Mutating a nanobody against the NlpC/P60 domain of Haemophilus influenzae

The target was the NlpC/P60 domain of the probable endopeptidase NlpC homolog from Haemophilus influenzae.

Target sequence: LMGDKALASVYNEWVGTRYRMGGTTKRGIDCSAFMQTTFSEVFGIELPRSTAEQRHLGRKINKSELKKGDLVFFRKNNHVGVYIGNNQFMHASTGQGVTISSLDEKYWARTYTQSRRIM

Starting nanobody, numbered sequentially rather than by an antibody scheme: AVQLQASGGGFVQPGGSLRLSCAASGFTKSLFRIGWFRQAPGKEREFVSYIILSTGSTYYEDSVKGRFTISRDNSKNTVYLQMNSLRAEDTATYYCAAQIRRGFGEPGTDYWGQGTQVTVSS

Computed backbone of the complex, before any changes:
Amino acid sequence: LMGDKALASVYNEWVGTRYRMGGTTKRGIDCSAFMQTTFSEVFGIELPRSTAEQRHLGRKINKSELKKGDLVFFRKNNHVGVYIGNNQFMHASTGQGVTISSLDEKYWARTYTQSRRIM
Amino acid sequence: AVQLQASGGGFVQPGGSLRLSCAASGFTKSLFRIGWFRQAPGKEREFVSYIILSTGSTYYEDSVKGRFTISRDNSKNTVYLQMNSLRAEDTATYYCAAQIRRGFGEPGTDYWGQGTQVTVSS
């Protein structure tokens, strides 16, 4: 609950930022770098740089037990976002840039890999 | 030793103002945020406000938005809560709390100061 306003603030600041592999700035950012930015600003937690490192953090969480702040992974652990409640997650999308997407959407449901809780 | 020193509580009539201060000392790691919680007798402790120290971003519980302003002193590890238009329901013990920045996998630790009493009554 304390993180709700901060998650919204990060989204409002970054929404629409283009995806760029290896990017870390408003000129372009990739999915794992956006998780670094989000967790640093919302939770004060410094995540490792790559999705490959992030996919091993914390403990595995069943999809039915997701809570705000859990990491969600897609496309065989090659894409990452953060769960924000209501079956939605915030991420830097390759096609849409920084956006909110639904776990119920066919593409994301089909490509879902795992979830992790690091808090 | 890590300390959060809260001060500025007191008695005030409805519509009045008070300014709370929270001074942080003894921290060896970077502070992430400092904020205020309050607890009235018989009620659960509730969030009031916090500020992110690196960015200055502020966050408020809905019932205090527009009446309370949290701020930081650029030269100190000190945070203030300016409370205006006080109401009877603001009566509570106010607690300062802080969190440090941490790496992934490190346990989170909440640091709490001693409370300061705010009483709003005719």
């Amino acid at each position: 609950l304390m993180g709700d306003k901060a998650l919204a603030s990060v989204y409002n600041e970054w929404v629409g930022t283009r995806y760029r592999m290896g990017g870390t700035t408003k000129r372009g950012i990739d999915c794992s770098a956006f998780m670094q930015t989000t967790f640093s600003e919302v939770f004060g937690i410094e995540l490792p740089r790559s999705t490959a490192e992030q996919r091993h953090l914390g403990r595995k969480i069943n999809k039915s037990e997701l809570k705000k702040g859990d990491l969600v992974f897609f496309r065989k652990n090659n894409h990452v976002g953060v769960y924000i409640g209501n079956n939605q997650f915030m991420h830097a999308s390759t096609g849409q840039g920084v956006t909110i997407s639904s776990l119920d959407e066919k593409y994301w449901a089909r490509t879902y890999t795992q979830s992790r809780r690091i808090m | 030793a890590v300390q959060l020193q809260a001060s500025g509580g007191g008695f005030v009539q409805p519509g009045g103002s008070l300014r709370l201060s929270c001074a942080a000392s003894g921290f060896t790691k970077s502070l992430f945020r400092i904020g205020w919680f309050r607890q009235a007798p018989g009620k659960e402790r509730e969030f009031v406000s916090y500020i992110i120290l690196s960015t200055g971003s502020t966050y408020y519980e809905d019932s205090v938005k527009g009446r309370f302003t949290i701020s930081r002193d650029n030269s100190k590890n000190t945070v203030y809560l300016q409370m205006n238009s006080l109401r009877a329901e603001d009566t509570a013990t106010y607690y300062c709390a802080a969190q440090i920045r941490r790496g992934f996998g490190e346990p989170g630790t909440d640091y709490w100061g001693q409370g300061t009493q705010v009483t709003v009554s005719s």

All structures and changes in binding were predicted by computation, and none was checked by experiment.

Trial 1 made R101H in the nanobody's CDR3. Arg101 had hydrogen-bonded to the backbone and side chain of target Ser40 and formed a salt bridge with target Glu46. The mutation was expected to reduce affinity greatly, so the starting design remained the parent. The variant could not be placed reliably on the target. Histidine, shorter and mostly uncharged, probably could not replace arginine's reach and bonding.

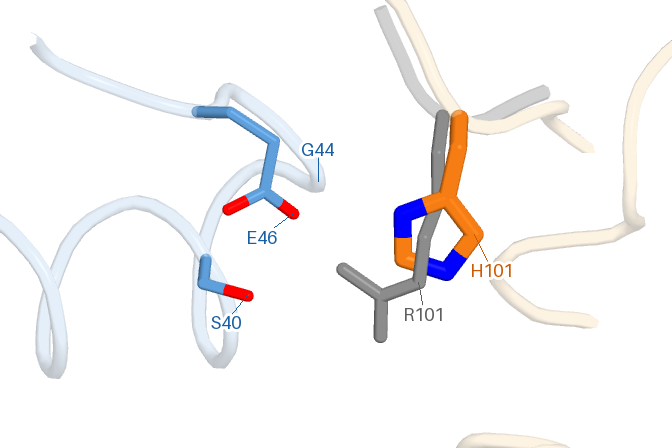
R101H near target Ser40, Gly44 and Glu46, with the old side chain gray, the new one orange and target residues blue. Dashes in these pictures mark polar contacts in a single prediction; the description keeps to bonds found in a majority of the models.

Trial 2 made F104Y in CDR3, where Phe104 had rested against target Leu47, Pro48 and Leu57. The variant outperformed the parent in silico and replaced it. Of those partners, Tyr104 kept only Leu57, so the contacts did not explain the gain.

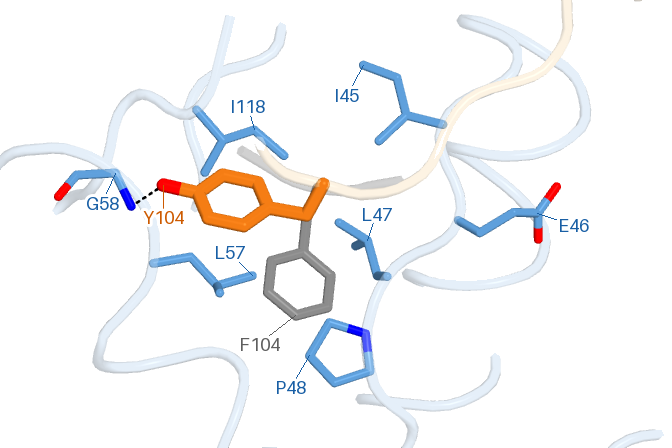
F104Y with target residues including Leu47, Pro48 and Leu57.

Trial 3 combined R33L/I100H/R102I. Arg33 in CDR1 had lain against target Met2. In CDR3, Ile100 had grazed target Gly44, while Arg102 had paired its backbone with those of target Gly44 and Glu46 and touched Ile45 between them. The set was predicted to be strongly deleterious and was dropped. No dependable binding geometry emerged, and the loss could not be assigned to any one mutation.

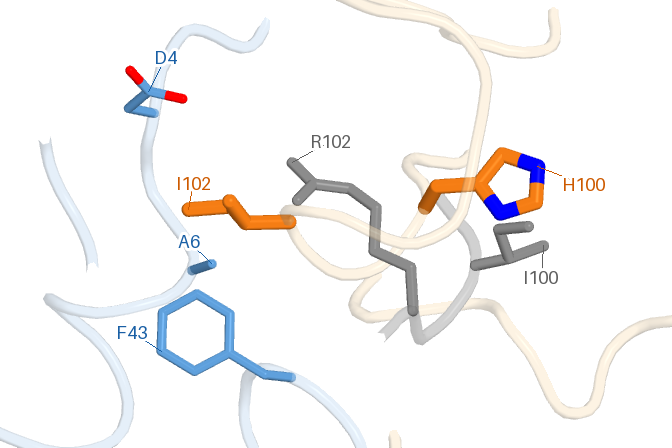
R102I and I100H with target Asp4, Ala6 and Phe43, the old binder overlaid on the new pose.

Trial 4 made R33G alone, removing the side chain that had touched target Met2. This design scored far below the parent and was discarded. Its position on the target was uncertain. Lost packing or a more flexible backbone at the end of CDR1 may have been responsible.

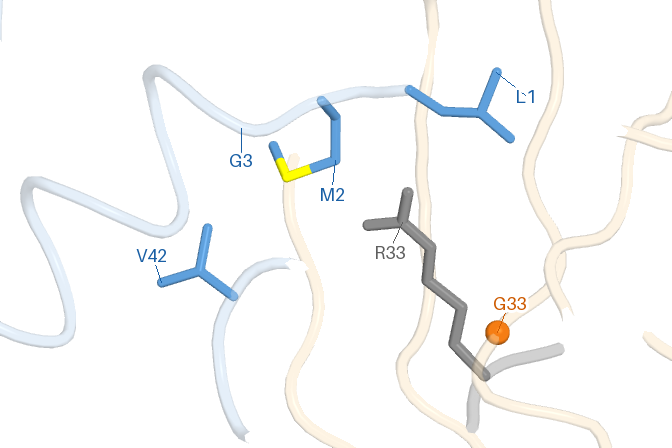
R33G with target Leu1, Met2, Gly3 and Val42.

Trial 5 made T55S in CDR2, where Thr55 had no consistent target contact. The modelled interface improved, and the mutation was carried forward. Both Ser55 and the nearby nanobody Ser57 now hydrogen-bonded to target Glu41. Removing threonine's methyl group plausibly let the loop bring its hydroxyls up to that carboxylate.

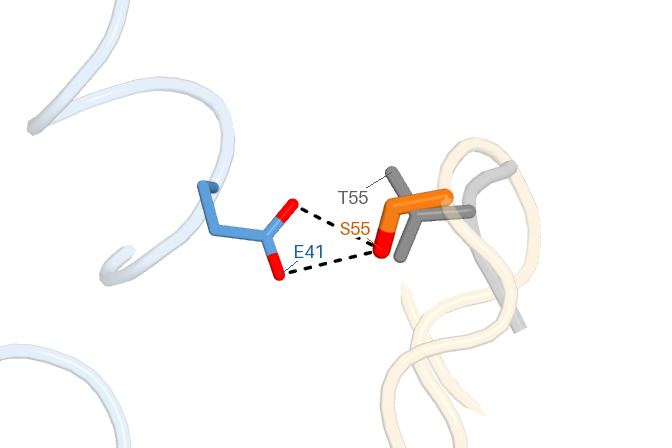
T55S beside target Glu41.

Trial 6 made D110E, lengthening a CDR3 side chain that had not steadily engaged the target. It was predicted to be neutral and was not kept. Glu110 also lacked a partner, which probably explained the tolerance. Nanobody Tyr104 gained packing with target Ile118, and nanobody Gly105 a backbone hydrogen bond to it, without evident benefit.

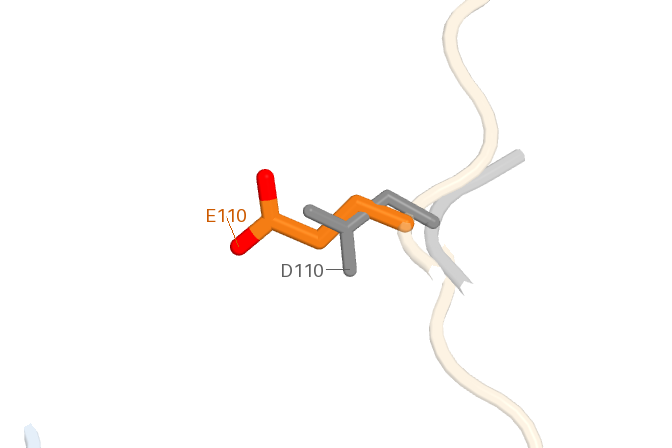
D110E, with no target residue near enough to be drawn.

Trial 7 combined L31I/S54R/S57R. Leu31 in CDR1 and Ser54 in CDR2 had no stable target partners, whereas Ser57 had hydrogen-bonded to target Glu41. Together the mutations were expected to enhance affinity, and all entered the parent. Ile31 still made no steady contact. Arg54 hydrogen-bonded to target Ser40 and formed a salt bridge with target Glu46. Arg57 hydrogen-bonded to target Ser9 and formed salt bridges with target Glu13 and Glu41, also lying against the latter. Long, positive side chains seemed to suit this acidic surface, although the trial did not separate their contributions.

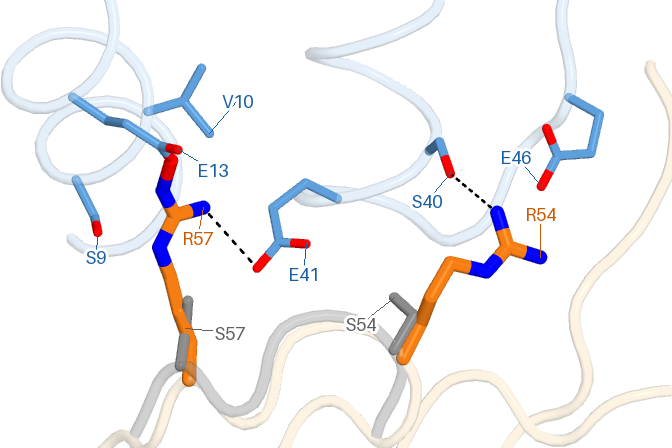
S57R and S54R with target residues including Ser9, Glu13, Ser40, Glu41 and Glu46.

Trial 8 combined R33F/R57T/R101K. In this parent Arg33 had no steady contact, Arg57 engaged target Ser9, Glu13 and Glu41, and Arg101 held target Ser40 and Glu46. The modelled interface deteriorated sharply, and the parent stood. The nanobody had shifted, with Phe33 unengaged and Thr57 against target Lys5. Lys101 still bonded to Ser40 and now touched target Gly44, but had lost the Ser40 backbone bond and the Glu46 salt bridge. Losing the charge pairs at positions 57 and 101 may have contributed, though no mutation could be singled out.

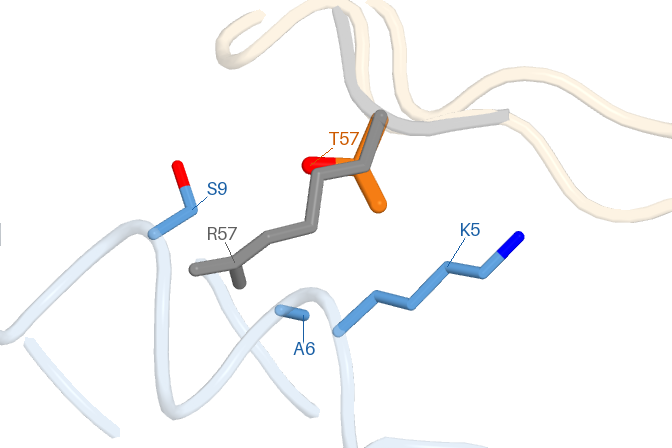
R57T with target Lys5, Ala6 and Ser9, the old binder overlaid on the new pose.

Trial 9 made R57N, replacing only the arginine that had spanned target Ser9, Glu13 and Glu41. The variant scored level with the parent and was not adopted. Asn57 hydrogen-bonded to Glu41, as did nanobody Tyr59, while contacts near the target's N-terminus rearranged. The salt bridges at position 57 thus appeared dispensable, perhaps because neutral hydrogen-bond donors could also satisfy Glu41.

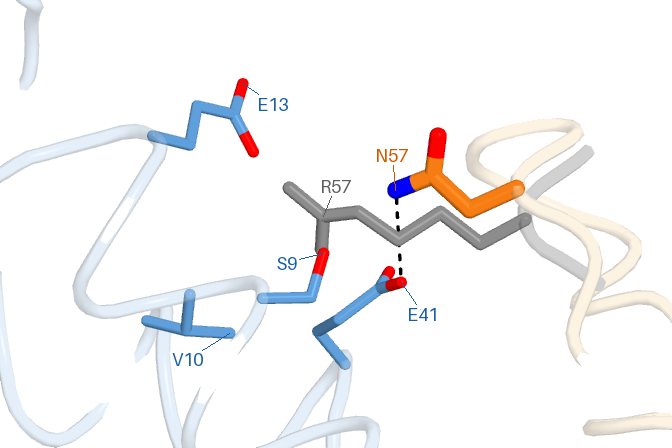
R57N with target Ser9, Val10, Glu13 and Glu41.

Trial 10 made R54K, where Arg54 had bonded to target Ser40 and Glu46. Predicted affinity hardly changed, and arginine was retained. Lys54 only brushed Ser40, while nanobody Arg33 and Phe37 picked up contact with target Leu1. Either the bonds from Arg54 added little or the new packing offset their loss.

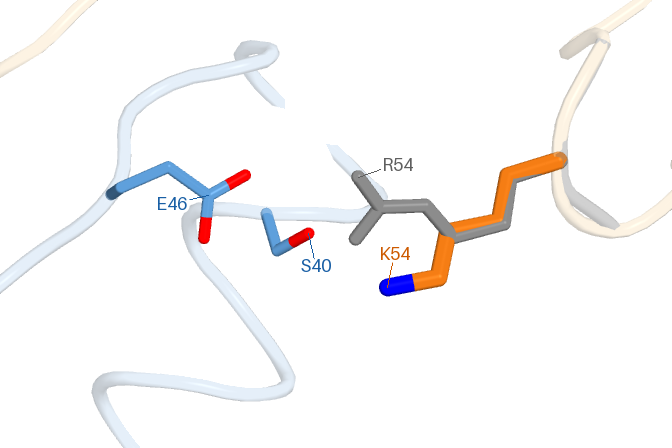
R54K with target Ser40 and Glu46.

Trial 11 made Y104W. In the current parent, Tyr104 lay against target Leu57 and Ile118 and hydrogen-bonded to the backbone of target Gly58. The two designs performed alike in silico, so tyrosine stayed. Trp104 packed against all of these residues without the hydrogen bond, suggesting that this largely nonpolar patch had room for a bigger ring.

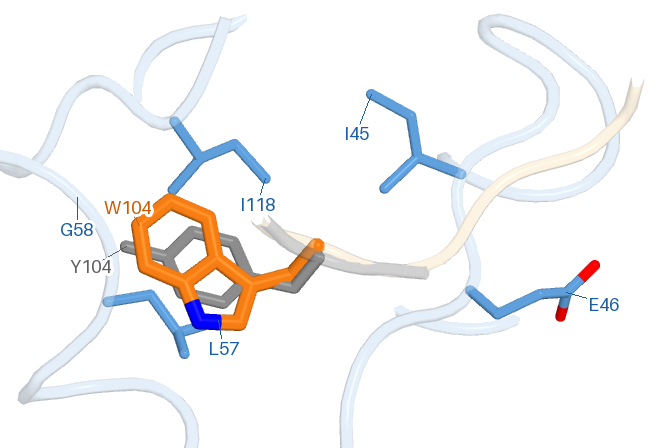
Y104W with target residues including Leu57, Gly58 and Ile118.

Trial 12 made S55V, exchanging the serine that had hydrogen-bonded to target Glu41. The variant underperformed by a wide margin in silico and was set aside. No trustworthy arrangement of the complex was found. Valine lacks a hydroxyl and, like the earlier threonine, branches close to the backbone, so the position seemed to favor a small, unbranched polar residue.

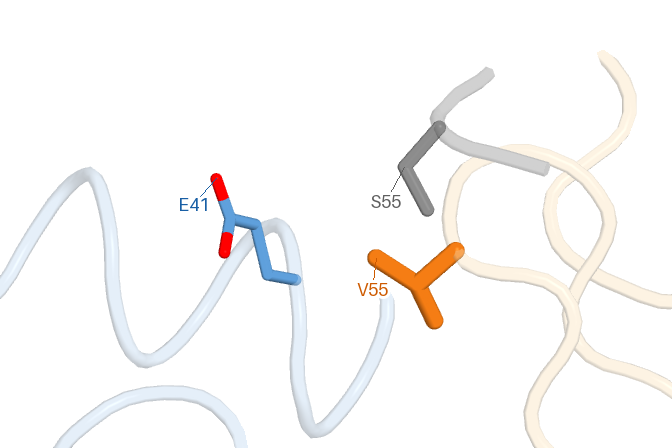
S55V beside target Glu41.

Trial 13 made R101N, again altering the arginine bonded to target Ser40 and Glu46. The mutation was predicted to be deleterious and was not kept. Asn101 made only glancing contact with target Gly44 and Glu46, and the framework residues Tyr60 and Asp62 lost their bonds to target Lys5. Like histidine, asparagine probably lacked the length and charge this site favored.

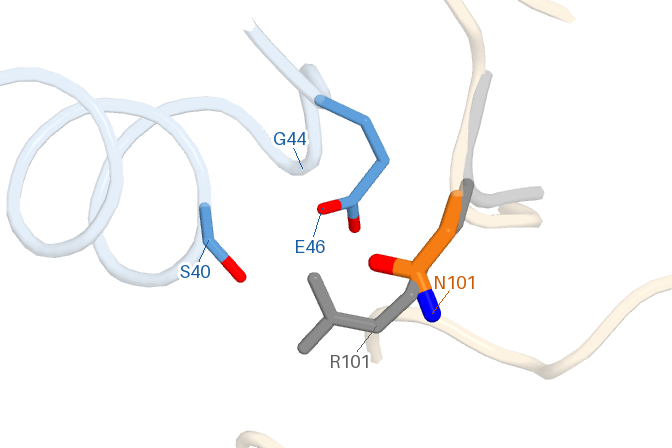
R101N with target Ser40, Gly44 and Glu46.

Trial 14 made Y104F, restoring the original residue where Tyr104 had touched target Leu57 and Ile118 and bonded to the target Gly58 backbone. The reversal was predicted to be neutral, leaving the parent unchanged. Phe104 packed against the same residues. The hydroxyl therefore seemed unimportant in this parent, and tyrosine's advantage in trial 2 may have depended on the surrounding sequence.

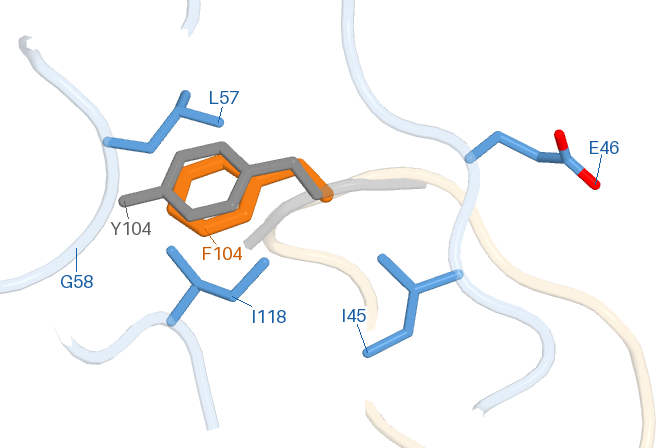
Y104F with target residues including Leu57, Gly58 and Ile118.

The best design carried L31I/S54R/T55S/S57R/F104Y. It scored far above the starting nanobody, although its interface was predicted with only moderate confidence.

Final sequence: AVQLQASGGGFVQPGGSLRLSCAASGFTKSIFRIGWFRQAPGKEREFVSYIILRSGRTYYEDSVKGRFTISRDNSKNTVYLQMNSLRAEDTATYYCAAQIRRGYGEPGTDYWGQGTQVTVSS

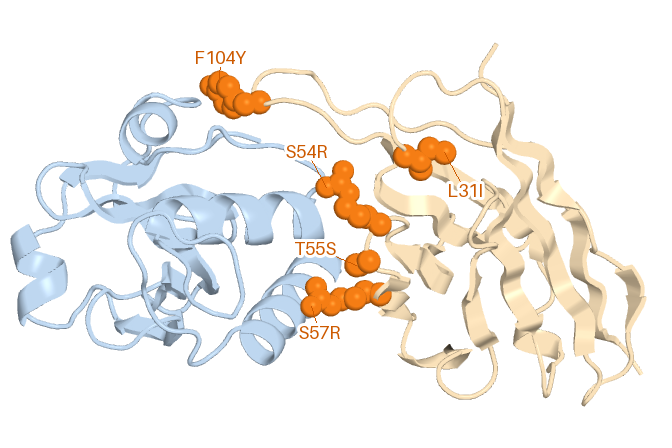
The final complex, with the target pale blue, the nanobody pale orange and side chains that differ from the start as orange spheres.

The predictions favored a binder that met target Ser40, Glu41 and Glu46 with well-placed polar groups. The clearest preferences were arginine at nanobody position 101, reaching Ser40 and Glu46, and serine at 55, bonding to Glu41. Arginines at 54 and 57 arrived in a beneficial set, but lysine at 54 or asparagine at 57 served about as well individually. Position 104 accepted phenylalanine, tyrosine or tryptophan against target Leu57 and Ile118 once the other mutations were present.

The modelled interface also rested on residues never varied alone. Nanobody Phe32 covered target residues 41 to 44, and Arg102 paired with the target backbone at Gly44 and Glu46. Nanobody Phe47, Tyr50 and Tyr59 laid aromatic rings along the target's N-terminal helical region, where Tyr60 and Asp62 of the framework held target Lys5. The predictions argued against short, neutral side chains at 101, branched ones at 55 and glycine at 33, and against both combinations that changed Arg33 along with a CDR3 arginine.